Changing a nanobody against a kinase inhibitor protein

The target is a kinase inhibitor, or possibly one domain of it: MTLTLASTAFAHAGRIPKKYTCDGENVSPPLTISGVPKGTVSLALTMEDPDIPQFAKEKFGIDVFDHWTLFTIPPSTTEIAEDASSVGKEGVTTSGKTGYTGPCPPPDHEPKEHRYFFRLYALDAELSLVDGVTKDRVLAAIKGHVLATTELMGTYTRAV

The starting binder is a nanobody of 113 residues: DVQLQASGGGSVQAGGSLRLSCVASQNAENFASVGWYRQVPGSQRERVALIWFGIPDYAGSVEGRFTISRDNAKNSIYLQMNNLKPEDSAVYYCRAWGKDDYWGQGTQVTVSS

In silico complex, binder last:
């Protein structure tokens, strides 16, 4: 079975509905998970935007904006409902808050359309991390424990 | 519906300072981004400053001289303008991004040489 991450709200490379962005309710989209490998002990999920403009890279000292980090997700999980809570432990986003921070491209900066990458990792270990850790801490902790990965990408452009 | 009321404009000599205020009719913390724009007659509105996820972003022509801030308890957005130049003369508009795109009515800033 191939590890798969999908959403009922948008197709891969499709537009993320306004509901899940800063222009709407700013809640996490519904996700579906299938094909979790045998031997998986936990799942981790990241969401990032690599299309941030130069001012954001300089002010944050970053190349990508971290929108969502979940870890310690039960391996039996097949659905993450929209507006997710208590699914797993939550990392801190680049905004300084934990949990989901929806798409919100800055006005008047290129590119207008940003890509948002949801990545799911099937792990053969539990992570000894607490809520509020960064994506980089999570990614460092999963090194050598990843059984499979998959990706779902959506796009968003702010209304004028 | 959200209403933005801008104030604090006026006339000042070059080198002077002004502080613009913008009060929102609802809780300002509900906006992901807030900002100030300006327009001279015959030109497009141009970005002066904005706050995006808590990070200020300034046009190059005002960086180091202007400071944007917000006070969510007072539903207010501010622009502190120091070392003003004649080129800063314009109508200044506050803007807020939420479910919709909201603009204030503008406040005139005039800088004399």

The target site has a hydrophobic patch formed by helix residues Phe55, Ala56 and Phe60 and strand residue Phe65. Nearby, a loop runs from Cys104 through three prolines to Asp108 and His109, and other loops supply Cys22, Ser95 and Arg158. Numbering is sequential along each chain and follows no antibody scheme.

Both the structures and the effects of each change are computed, not measured. Each round alters the parent, meaning the best design so far.

1. The binder's Phe53, in CDR2, rests against target Phe65, Ser95, Thr101 and Cys104. Is predicted binding worse or better with p.Phe53Gly? Worse. The variant cannot be placed reliably on the target, probably because glycine empties the space the ring fills and loosens the loop.

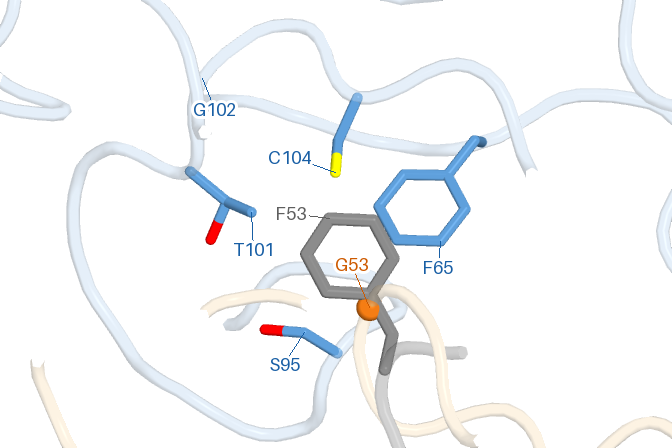
The p.Phe53Gly change, old side chain in gray and new in orange, with target Phe65, Ser95, Thr101 and Cys104 in blue. Dashes in these pictures mark polar contacts in a single prediction; the discussion ignores those that don't recur across predictions.

2. Arg95, in the binder's CDR3, only grazes target Pro107 and Asp108. In which direction does p.Arg95Met push modelled binding? Downward. No dependable arrangement of the complex emerges. A positive charge near the target's Asp108 may matter more than such light contact suggests.

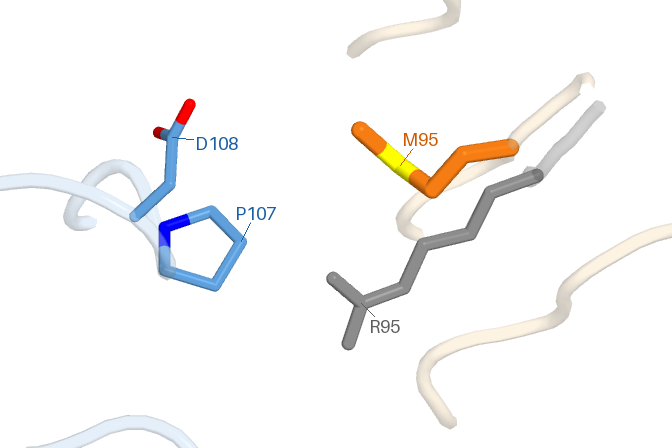
The p.Arg95Met change beside target Pro107 and Asp108.

3. The binder's Trp52, in CDR2, lies against target Phe55, Ala56, Phe65 and Pro106 and hydrogen-bonds to the Cys104 backbone. What is the expected effect of p.Trp52Phe on affinity? A decrease. The binder's placement becomes uncertain. Phenylalanine is aromatic too, but its smaller ring lacks the indole NH, which likely costs both packing and the hydrogen bond.

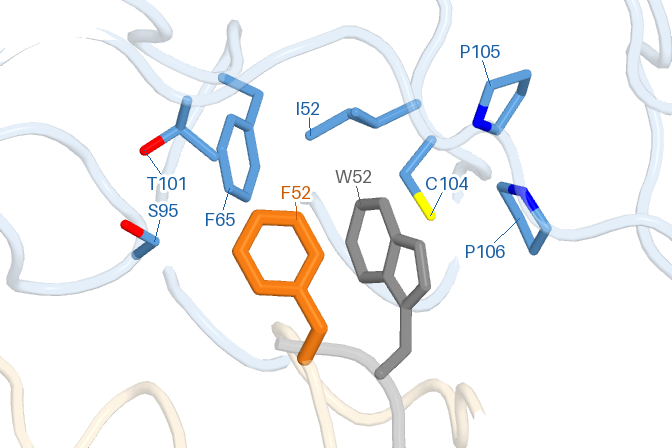
The p.Trp52Phe change among target Ile52, Phe65, Cys104 and Pro106.

4. Asp57, in the binder's CDR2, touches target Phe55 and hydrogen-bonds to target His109. How is the p.Asp57Ser variant predicted to bind compared with the parent? More weakly. There is no trustworthy structure to inspect, but serine is shorter and uncharged, and may be unable to stand in for the carboxylate.

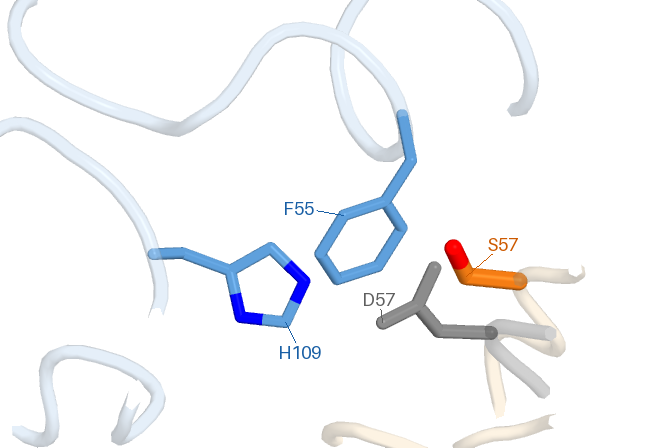
The p.Asp57Ser change with target Phe55 and His109.

5. The parent thus keeps Asp57 against target Phe55 and His109. Does p.Asp57Lys reduce the binder's predicted hold on the target? Yes, the hold is reduced. No convincing fit is found. Both serine and lysine remove the carboxylate, which suggests that this group is what the site favors.

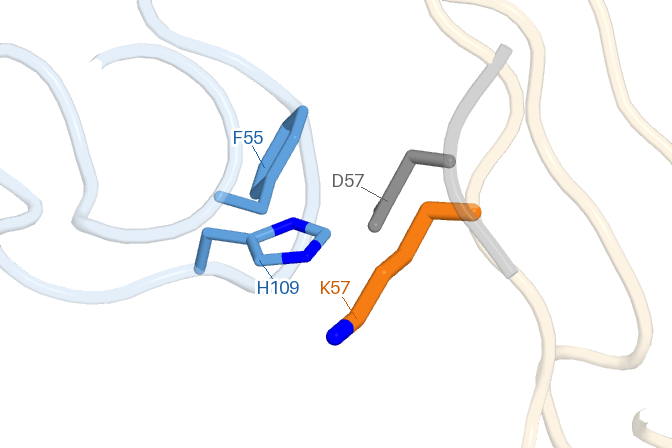
The p.Asp57Lys change with target Phe55 and His109.

6. The binder's Ile55, in CDR2, leans on the target helix at Phe55, Lys59 and Phe60. True or false: p.Ile55Arg makes for a weaker predicted binder? True, it becomes weaker. Its position on the target is unresolved. A long, positive side chain plausibly suits neither the aromatic rings nor the neighboring lysine.

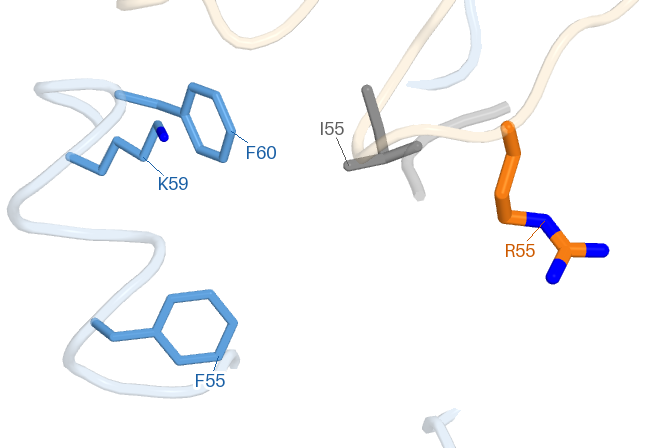
The p.Ile55Arg change near target Phe55, Lys59 and Phe60.

7. Ala32, in the binder's CDR1, touches target Cys22. Is modelled binding worse or better with p.Ala32Pro? Neither; it is about the same. Proline keeps that contact and also reaches target Cys104, apparently to little benefit, so the parent stands.

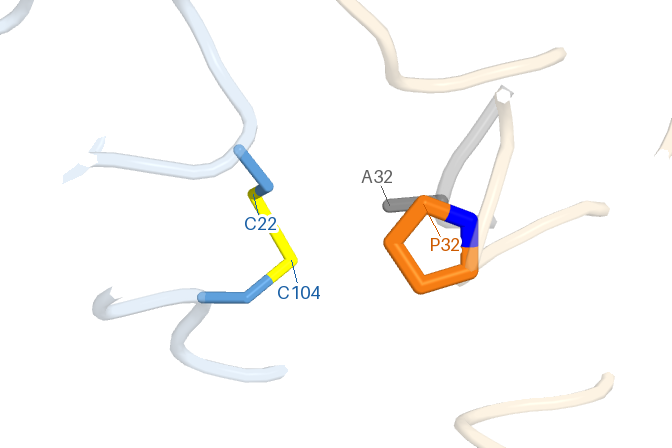
The p.Ala32Pro change beside target Cys22 and Cys104.

8. The binder's small Ala32 still sits against target Cys22. In which direction does p.Ala32Met push predicted binding? Nowhere to speak of. Methionine touches the same cysteine, and the binder's Trp52 picks up target Phe60. The position seems tolerant of different nonpolar shapes, and alanine stays.

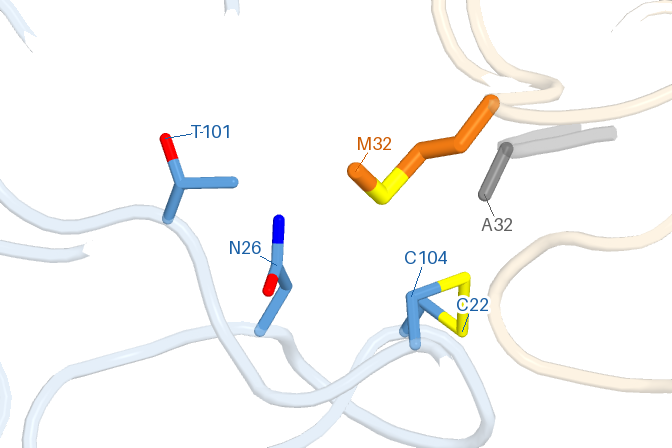
The p.Ala32Met change with target Cys22, Asn26, Thr101 and Cys104.

9. Asp100, in the binder's CDR3, has no lasting contact with the target. What is the expected effect of p.Asp100Gly on affinity? An increase, and this variant becomes the parent. Glycine just brushes target Asp23, while binder Arg47, Trp52 and Lys99 gain contacts with target Asp108, Phe60 and Glu25, respectively. Removing a negative charge near an acidic stretch may help, as may a more flexible backbone.

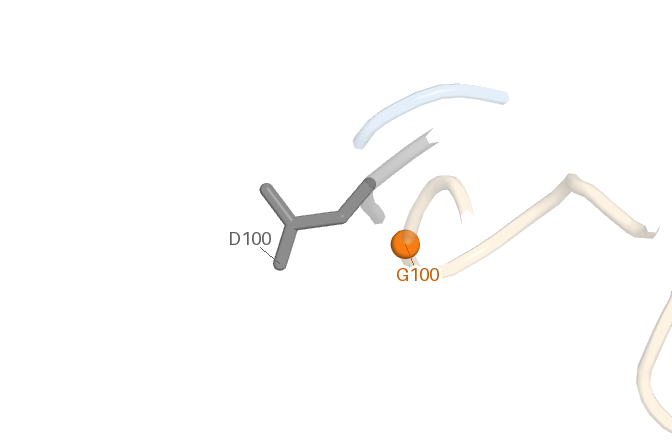
The p.Asp100Gly change, with no target residue near enough to draw.

10. In the new parent, Ile55 meets target Lys59 and Phe60. How is the p.Ile55Gln variant predicted to bind by comparison? More weakly. It has no well-defined placement. Neutral glutamine loses out as arginine does, so the likely common cause is the loss of a branched hydrophobic side chain.

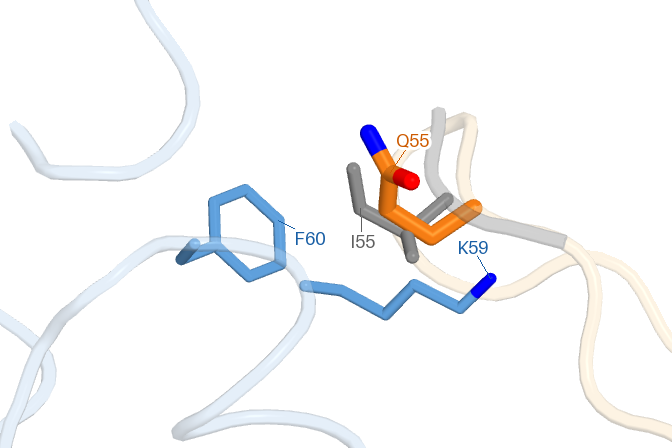
The p.Ile55Gln change beside target Lys59 and Phe60.

11. The binder's Asp57 still touches target Phe55 and hydrogen-bonds to target His109. Does p.Asp57Gly reduce the modelled hold? Yes, it does. Glycine makes no consistent contact, and binder Arg47 and Lys99 lose their packing against target Asp108 and Glu25. This again points to a role for the carboxylate, perhaps in steadying the wider interface.

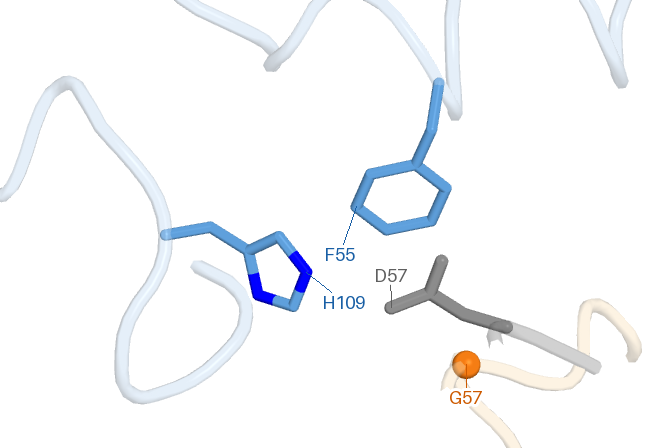
The p.Asp57Gly change with target Phe55 and His109.

12. The binder's Trp52 now touches target Phe55, Ala56, Phe60, Phe65 and Pro106, and keeps its hydrogen bond to the Cys104 backbone. True or false: p.Trp52Leu weakens predicted binding? True. No reliable complex results. With phenylalanine also falling short, hydrophobicity alone seems a poor substitute for a broad ring that can donate a hydrogen bond.

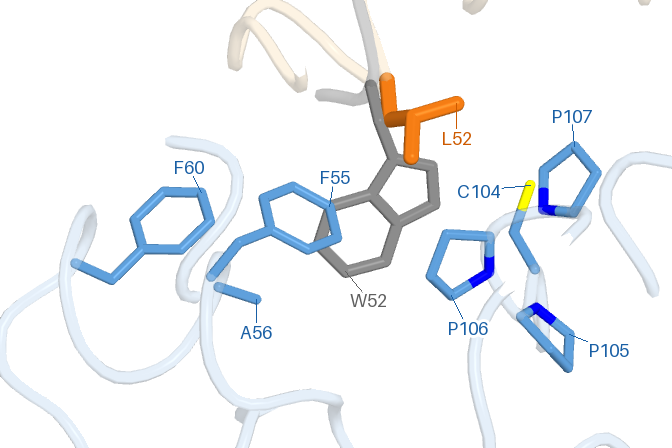
The p.Trp52Leu variant overlaid on the parent's pose, with target Phe55, Ala56, Phe60, Cys104 and Pro106.

13. Ser33, in the binder's CDR1, makes only glancing contact with target Cys104. Is computed binding worse or better with p.Ser33Tyr? Better, and the change is carried forward. Tyrosine lies against target Pro106 and Pro107, and the binder shifts. Its Ala32, Arg47 and Leu50 gain target Cys104, His109 and Phe55, respectively, while its Arg47, Trp52 and Ile55 stop packing against target Asp108, Phe60 and Lys59. Aromatic rings pair well with prolines, which probably contributes to the gain.

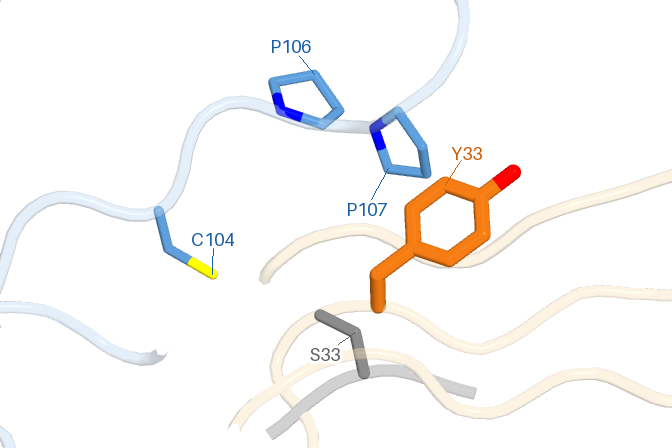
The p.Ser33Tyr change beside target Cys104, Pro106 and Pro107.

14. Gly98, in the binder's CDR3, hydrogen-bonds through its backbone to target Arg158. In which direction does p.Gly98Tyr push predicted binding? Downward. The new ring finds no stable partner, and binder Tyr33 leaves target Pro106 for Cys104 and Arg158. Binder Arg47 also loses a salt bridge to target Asp108, and binder Leu50 parts from target Phe55. Glycine may allow a loop shape that a bulky residue disturbs.

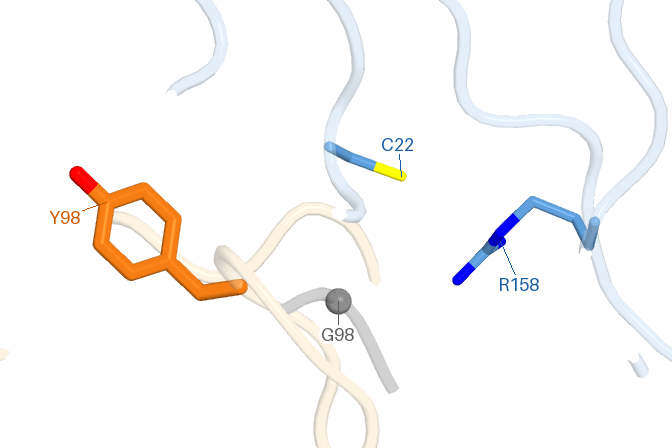
The p.Gly98Tyr change with target Cys22 and Arg158.

15. The binder's Tyr33 rests on target Pro106 and Pro107. What is the expected effect of p.Tyr33His on affinity? A large decrease. Histidine touches target Cys104 instead, and the binder moves. Among other rearrangements, its Asp57 regains the hydrogen bond to target His109, but its framework Tyr37 loses one to target Asp108, and its Arg95 approaches the similarly charged target Arg158. Like serine, histidine may be too small and polar to cover the prolines.

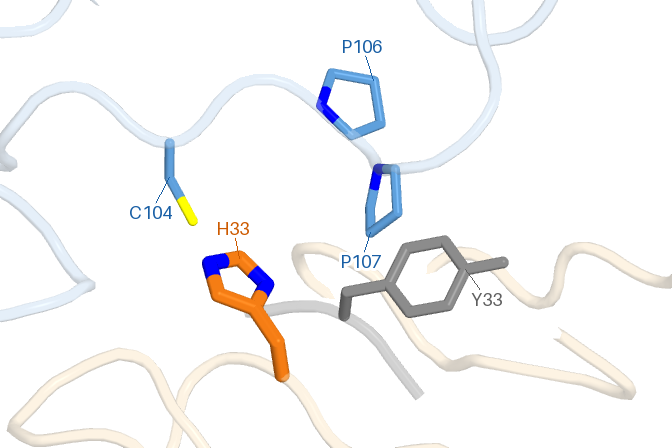
The p.Tyr33His change beside target Cys104, Pro106 and Pro107.

16. Trp97, in the binder's CDR3, lies against target Pro107, Arg158 and Val160. How is the p.Trp97Asn variant predicted to bind compared with the parent? Much more tightly, and it takes over as parent. Asparagine keeps the Pro107 contact and hydrogen-bonds to Arg158, although target Asp108 loses its hydrogen bond with binder Tyr37 and its salt bridge with binder Arg47. A compact acceptor may suit the arginine better, but the contacts do not fully explain so large a gain.

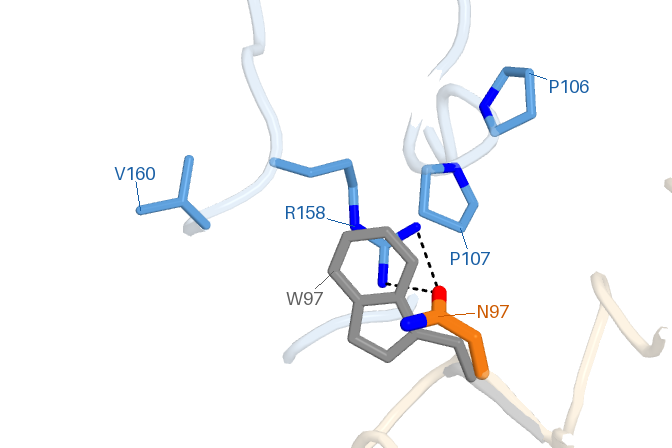
The p.Trp97Asn change among target Pro106, Pro107, Arg158 and Val160.

17. Gly54, in the binder's CDR2, has no regular partner on the target. True or false: p.Gly54Arg makes for a weaker predicted binder? False, it becomes stronger, and the change is kept. Arginine reaches target Ser95, binder Tyr33 adds packing and a hydrogen bond with target His109, and binder Ile55 gains target Phe65. The long side chain may extend the interface and help its neighbors settle.

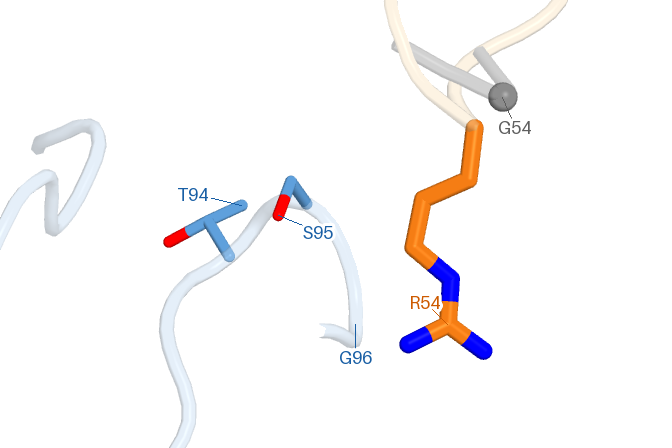
The p.Gly54Arg change beside target Thr94, Ser95 and Gly96.

The best design combines p.Ser33Tyr, p.Gly54Arg, p.Trp97Asn and p.Asp100Gly. Its interface is modelled with confidence, and it is predicted to bind far better than the starting nanobody.

Its sequence is: DVQLQASGGGSVQAGGSLRLSCVASQNAENFAYVGWYRQVPGSQRERVALIWFRIPDYAGSVEGRFTISRDNAKNSIYLQMNNLKPEDSAVYYCRANGKGDYWGQGTQVTVSS

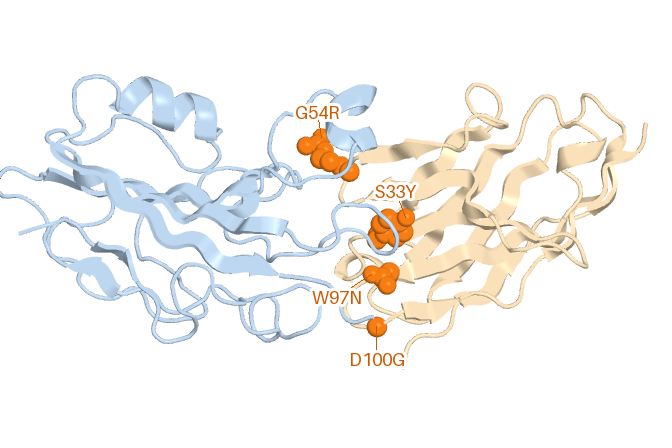
The whole final complex, with the target pale blue, the binder pale orange and side chains that differ from the start as orange spheres.

Against this target, the predictions favor a hydrophobic core in CDR2. Binder Trp52 spans the aromatic patch and hydrogen-bonds to the target's Cys104 backbone, binder Phe53 fills the space by target Phe65 and Thr101, and binder Ile55 covers the helix. They also favor keeping the charges of binder Asp57 and Arg95, which in the final model form salt bridges with target Lys59 and Asp108.

Around that core, the preferred binder has tyrosine at 33 against the target's prolines, a small polar asparagine at 97 facing target Arg158, arginine at 54, and glycines at 98 and 100. Position 32 appears permissive, at least in the starting design. The predictions argue against shrinking binder residues 33, 52 or 53, making 55 polar, removing the charge at 57 or 95, placing bulky rings at 97 or 98, and keeping aspartate at 100 near the target's acidic residues.